# Mutating a nanobody against a Pseudomonas DUF3630 protein

The target was a DUF3630 domain-containing protein from Pseudomonas.

Target sequence: MKQLEFEKVGDINSFFPYLCVYFKGESEPFMDVGISEKGVIEFTFYPSKKNVVLSISQWEELSARAQVFLMAELRNKEFE

Starting nanobody (both chains are numbered sequentially): EVQLVESGGGLVQAGGSLRLSCVASGITIGNDELAWYRQPPGNERDWVATILEDFPLYADSVKGRFTVSRDNAKNTLYLQMNSLEPEDTATYYCWDYDKEIWGQGTLVTVSS

Nothing was measured in a lab: every structure was computed, and every effect was judged from the predicted interface.

## 1. p.Leu57Asp

Leu57, in the binder's CDR2, lay against the target's Ala64 and Gln67. Changing it to aspartate left the nanobody a far weaker predicted binder. The mutant could not be placed reliably on the target, so I can only suspect that a carboxylate was costly to desolvate beside this largely nonpolar stretch of helix.

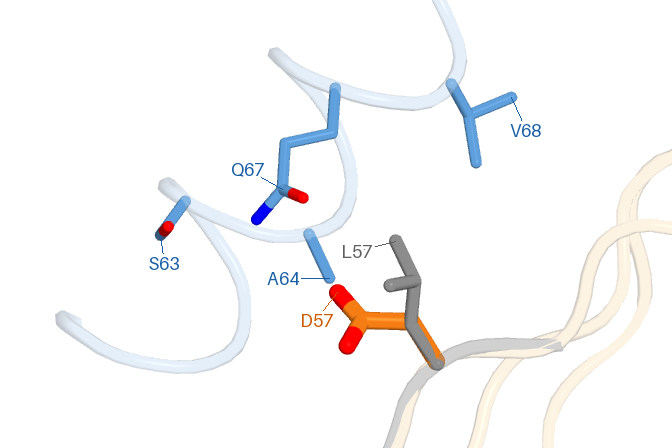
The p.Leu57Asp mutant laid onto the earlier pose, with the old side chain gray, the new one orange and target Ser63, Ala64, Gln67 and Val68 blue. These views use one predicted model apiece and draw its polar contacts as dashes; the text follows the consensus of the predictions, so the two can differ.

## 2. p.Tyr97Gln

Glutamine replaced Tyr97 of CDR3, which rested against target Phe6 and Arg65 and hydrogen-bonded to Glu61. This mutant was predicted to bind worse than the incumbent, still the starting design.

Gln97 only grazed target Glu5 and Phe6. Elsewhere, binder Glu33 left target Val68, binder Leu57 shifted from Gln67 to Val68, and binder Asp60 lost its backbone hydrogen bond to target Glu60. A flexible amide probably could not stand in for a ring that both packed and presented a hydroxyl.

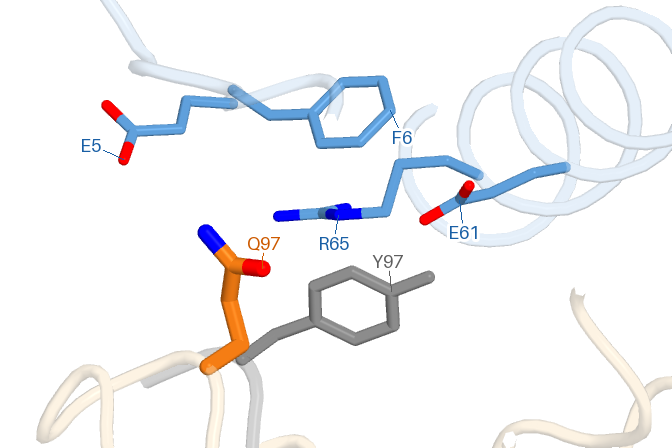
The p.Tyr97Gln mutation with target Glu5, Phe6, Glu61 and Arg65.

## 3. p.Tyr97Glu

The same tyrosine, spanning target Phe6, Glu61 and Arg65, became glutamate. In modelled binding, the advantage went to the incumbent. Glu97 merely brushed target Glu5, and the surrounding contacts shifted as they had with glutamine, suggesting that losing the tyrosine mattered more than adding a charge.

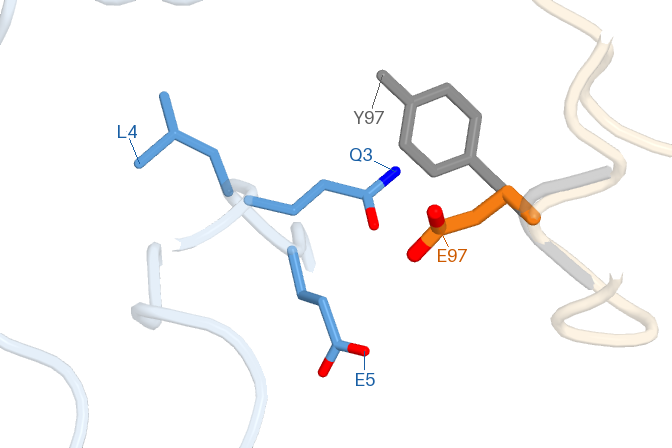
The p.Tyr97Glu mutation with target Gln3, Leu4 and Glu5, the old binder laid onto the new pose.

## 4. p.Glu33Phe

Glu33 in CDR1 formed a salt bridge with target Arg65 and leaned on both that residue and Val68. As I read the prediction, phenylalanine here was a large loss for binding. No trustworthy binding mode emerged. The likely cost was the charge pair with Arg65, though the ring may also have been too bulky.

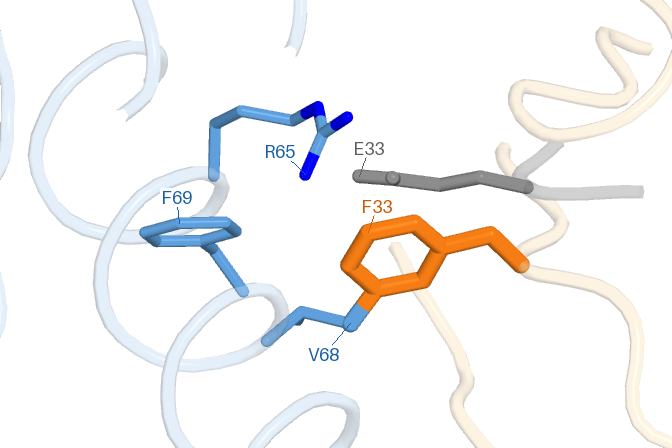
The p.Glu33Phe mutation with target Arg65, Val68 and Phe69.

## 5. p.Tyr97Ile

Isoleucine took the place of binder Tyr97 beside target Phe6, Glu61 and Arg65. It left the nanobody a much weaker binder in the prediction, with no dependable placement on the target. Hydrophobicity alone seemed insufficient, since a short, branched side chain offers neither tyrosine's reach nor its hydrogen bond.

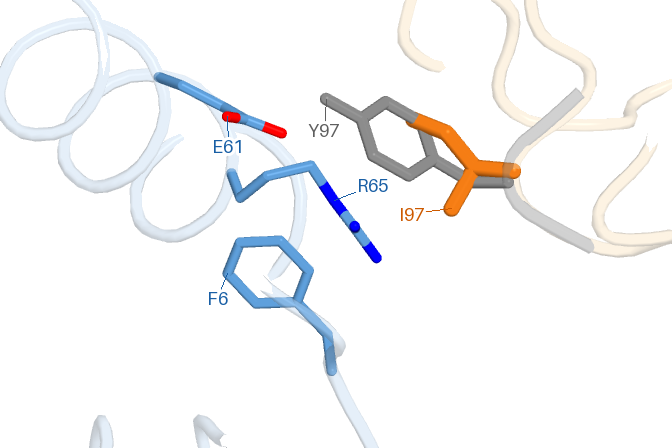
The p.Tyr97Ile mutant laid onto the earlier pose, with target Phe6, Glu61 and Arg65.

## 6. p.Thr50Asn

Thr50 in CDR2, which had no consistent contact with the target, became asparagine. The mutant was a better predicted binder than the incumbent and replaced it.

Asn50 came just within reach of target Ala64, Arg65 and Val68. Its longer side chain may have helped fill a gap over the helix, although such light contacts make a thin explanation.

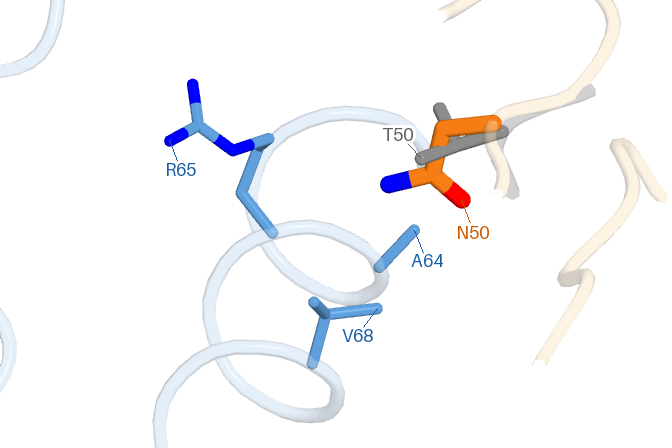
The p.Thr50Asn mutation with target Ala64, Arg65 and Val68.

## 7. p.Glu100Gly

Glycine replaced Glu100, a CDR3 residue without a regular partner on the target. In computed binding, mutant and incumbent roughly tied. Gly100 found no partner either, and the mutation was not kept.

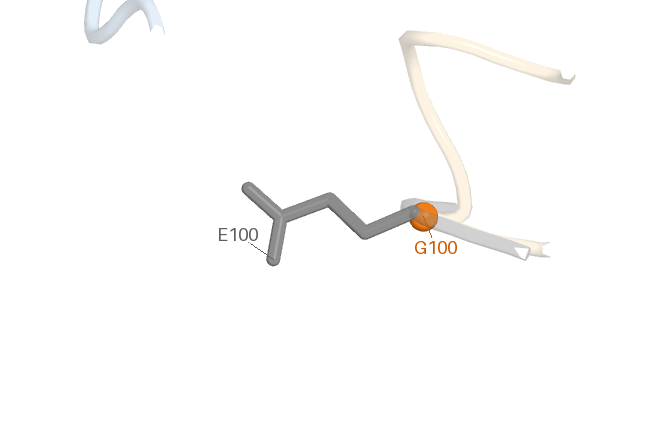
The p.Glu100Gly mutation, with no target residue near enough to draw.

## 8. p.Leu57Asn

Binder Leu57, still against target Ala64 and Gln67, was changed to asparagine. To my eye this was a predicted gain for binding, and Asn57 joined Asn50 in the incumbent.

Asn57 kept the contact with Ala64 and gave up Gln67, so added contacts did not explain the gain. The position evidently did not need leucine. Because asparagine is nearly the same shape as aspartate, the result also pointed to charge as the trouble in the first mutant.

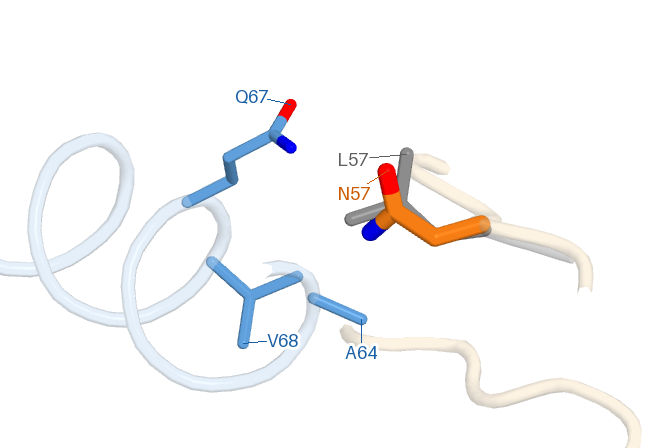
The p.Leu57Asn mutation with target Ala64, Gln67 and Val68.

## 9. p.Asn50Leu + p.Tyr97Glu

Binder Asn50, which skimmed target Ala64, Arg65 and Val68, became leucine, while binder Tyr97, engaged with Phe6, Glu61 and Arg65, became glutamate. Together they left the nanobody about equally good in predicted binding, and the incumbent stayed.

Leu50 settled against the residues that asparagine had skimmed, and Glu97 hydrogen-bonded to the backbone of target Phe6. Binder Phe55 picked up target Ala72 and Arg75, and binder Trp95 reached Gln3, while binder Glu44 and Asp60 lost their hydrogen bonds to target Met1 and Glu60. Better packing may have offset the loss of tyrosine, but Leu50 was never tested alone.

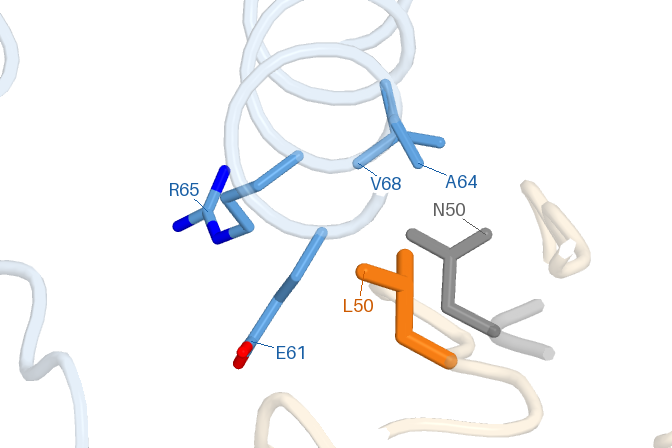
The p.Asn50Leu mutation with target Glu61, Ala64, Arg65 and Val68.

## 10. p.Glu53Val + p.Tyr97His

Valine replaced CDR2's Glu53, a salt-bridge partner of target Arg75, and histidine replaced binder Tyr97 at target Phe6, Glu61 and Arg65. The double mutant was expected to bind far worse than the incumbent.

Val53 hardly reached Arg75, and His97 retained only Arg65. Polar anchors had gone from separate parts of the interface, and I could not divide the blame between them.

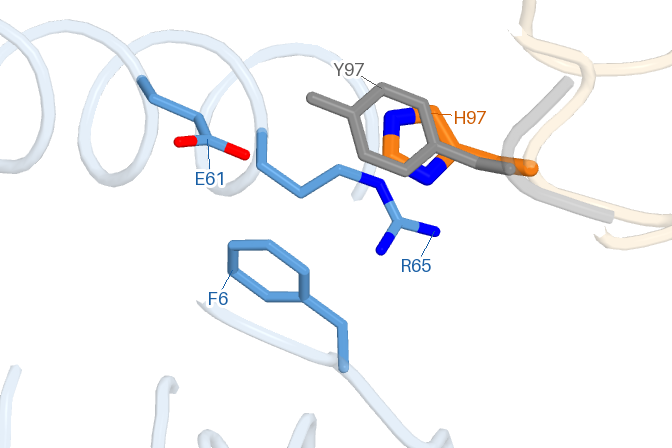
The p.Tyr97His mutation with target Phe6, Glu61 and Arg65.

## 11. p.Glu100Gly

Binder Glu100, still without lasting target contacts, again became glycine, now alongside Asn57. On predicted binding, the incumbent had the advantage. Gly100 did not engage the target, so the contacts did not explain why a previously neutral mutation now hurt.

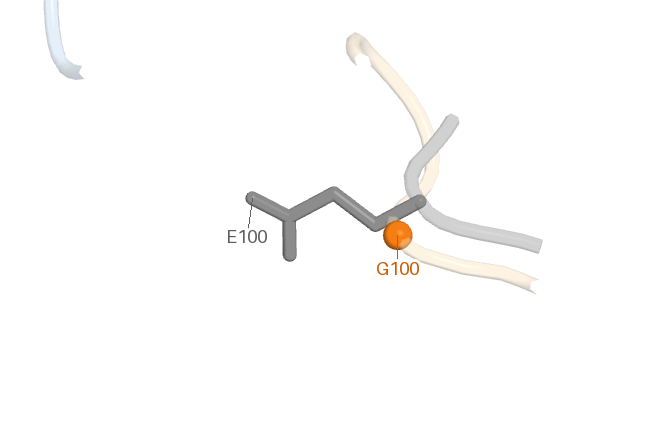
The p.Glu100Gly site, with no target residue close enough to show.

## 12. p.Asn57Gly + p.Glu100Gly

Glycine replaced both binder Asn57, which sat on target Ala64, and binder Glu100, which had no steady partner. I read the pair as a gain in predicted binding, and both mutations passed into the incumbent.

Gly57 lightly touched target Ala64 and Val68, and Gly100 remained unengaged. The new packing appeared nearby, where binder Leu52 and Phe55 reached target Ala72, and Phe55 also met Arg75. Removing the side chain at 57 may have let CDR2 settle along the helix. Gly100 alone had just been unfavorable, which implicated Gly57, but whether Gly57 needed its companion was not tested.

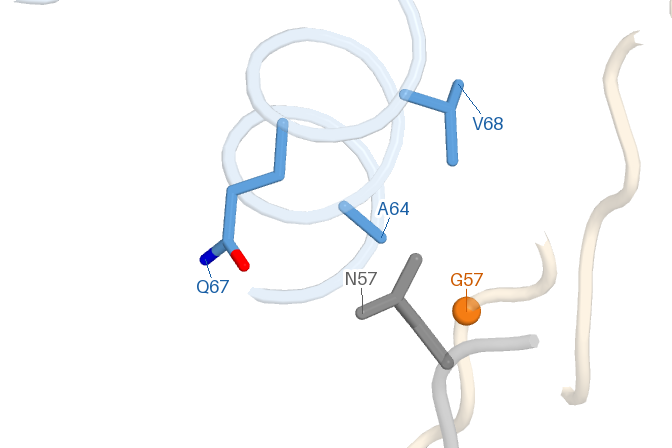
The p.Asn57Gly mutation with target Ala64, Gln67 and Val68.

## 13. p.Tyr97Phe

This mutation removed only the hydroxyl from binder Tyr97, which bonded to target Glu61 while its ring lay against Phe6 and Arg65. It left the nanobody a far weaker binder by computation.

Phe97 held on to Arg65 but lost Glu61 and Phe6, and binder Glu44 lost its hydrogen bond to the backbone of target Met1. This was the cleanest evidence for the hydroxyl, which probably both satisfied Glu61 and held the ring in position.

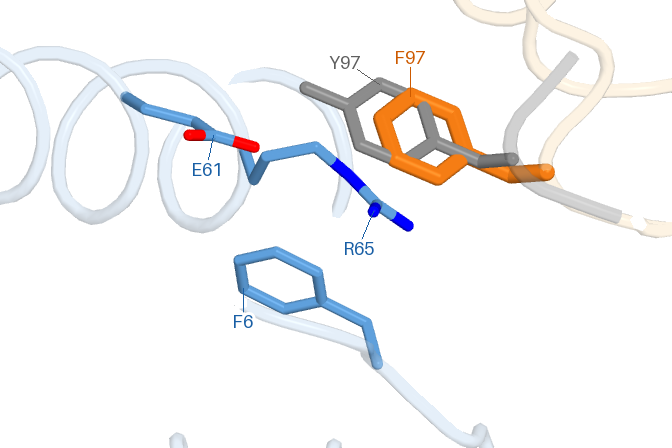
The p.Tyr97Phe mutation with target Phe6, Glu61 and Arg65.

## 14. p.Tyr97Arg

Arginine was substituted for binder Tyr97, amid the target's aromatic Phe6, acidic Glu61 and basic Arg65. The mutant was modelled as a far worse binder than the incumbent.

Its contacts looked respectable: a salt bridge to Glu61, packing against Phe6 and a hydrogen bond to the backbone of target Leu4. However, Arg97 brought its positive charge close to Arg65, and binder Leu52 lost target Ala72. Repulsion and the missing ring plausibly outweighed the new bonds.

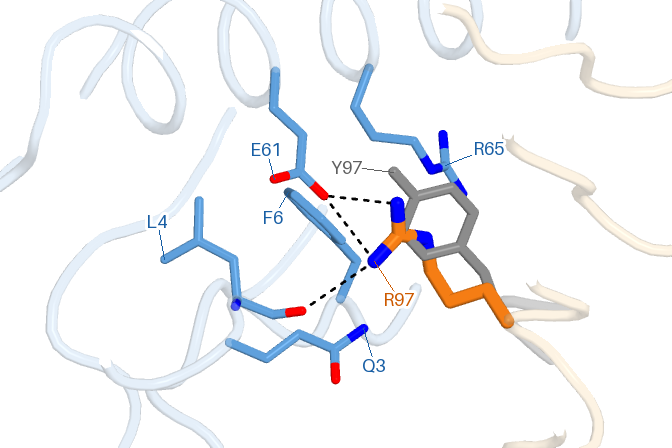
The p.Tyr97Arg mutation with target Gln3, Leu4, Phe6, Glu61 and Arg65.

## 15. p.Ala59Tyr

Ala59 in CDR2, in glancing contact with target Glu60, became tyrosine. The comparison of predicted binding favored the incumbent.

Tyr59 lay against target Ser57 and Glu60, and binder Asp60 no longer held its charge near Glu60. Both changes looked helpful, so the contacts did not account for the loss.

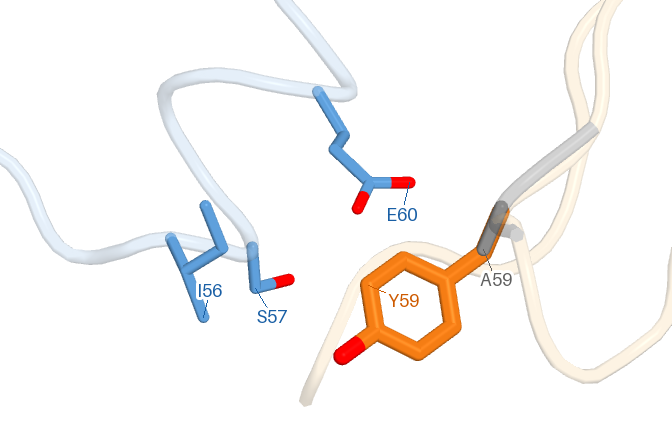
The p.Ala59Tyr mutation with target Ile56, Ser57 and Glu60.

## 16. p.Phe55Leu + p.Tyr97Phe

Binder Phe55, covering target Val68, Met71, Ala72 and Arg75, became leucine, and binder Tyr97, at Phe6, Glu61 and Arg65, became phenylalanine. As I saw it, the pair was a large predicted loss for binding.

Leu55 kept the same partners, and Phe97 kept Phe6 and Arg65 but lacked the bond to Glu61. Binder Asp60 traded its backbone hydrogen bond to target Glu60 for simple packing. Since p.Tyr97Phe alone had been so damaging, the missing hydroxyl could explain the result, leaving leucine's effect unknown.

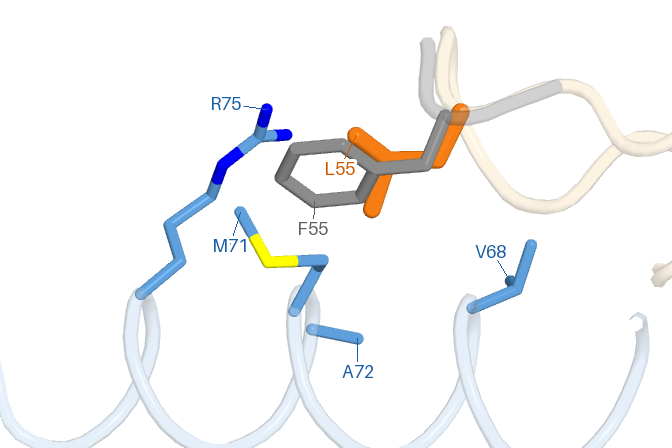
The p.Phe55Leu mutation with target Val68, Met71, Ala72 and Arg75.

## 17. p.Asp54Asn

Asp54 in CDR2 formed a salt bridge with target Arg75. Changing it to asparagine left the nanobody a weaker predicted binder. Asn54 made no persistent target contact, and with the shape almost unchanged, the lost charge was the likely cause.

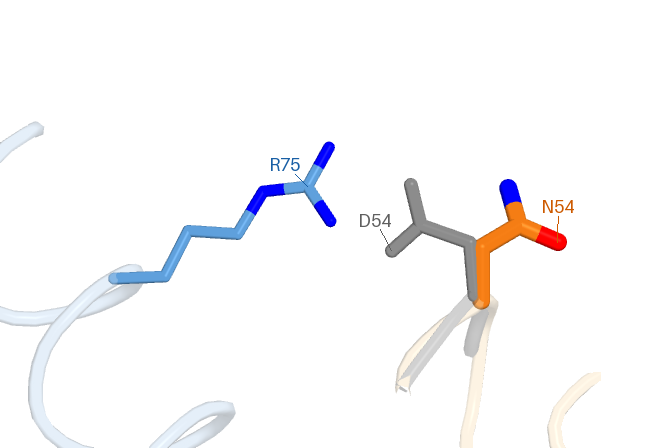
The p.Asp54Asn mutation with target Arg75.

## The final design and what the target wanted

The best design was mutant 12, carrying p.Thr50Asn + p.Leu57Gly + p.Glu100Gly relative to the start. It was predicted to bind far better than the starting nanobody, through a confidently modelled interface.

Final sequence: EVQLVESGGGLVQAGGSLRLSCVASGITIGNDELAWYRQPPGNERDWVANILEDFPGYADSVKGRFTVSRDNAKNTLYLQMNSLEPEDTATYYCWDYDKGIWGQGTLVTVSS

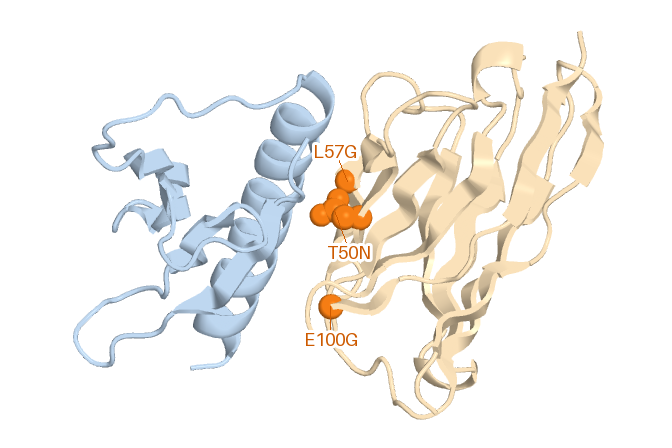
The final complex, with the target pale blue, the binder pale orange and the side chains that differ from the start as orange spheres.

The predictions favored a binder that followed the target's helix from Ser57 to Arg75. At the acidic end, framework Trp47 lay across target Glu60, Glu61 and Ala64, and binder Tyr37 hydrogen-bonded to Glu61, while binder Glu44, Trp95 and Trp102 held the target's N-terminus. None of these positions was mutated, so their preferences remained untested.

The clearest preference was for tyrosine at binder position 97, with a ring for target Phe6 and Arg65 and a hydroxyl for Glu61. Every single substitution there lowered predicted binding, and glutamate broke even only alongside Leu50. The predictions also favored acidic side chains facing the target's arginines: Glu33 for Arg65, and Asp54 and probably Glu53 for Arg75.

The target's nonpolar patch of Val68, Met71 and Ala72 was covered by the binder's hydrophobic Leu52 and Phe55. Nearby, the predictions preferred asparagine over threonine at 50 and a small, uncharged residue at 57, with Gly100 part of a gain only together with Gly57. They argued against aspartate at 57, bulky aromatics at 33 or 59, neutralizing the arginines' partners and, above all, removing the hydroxyl of Tyr97.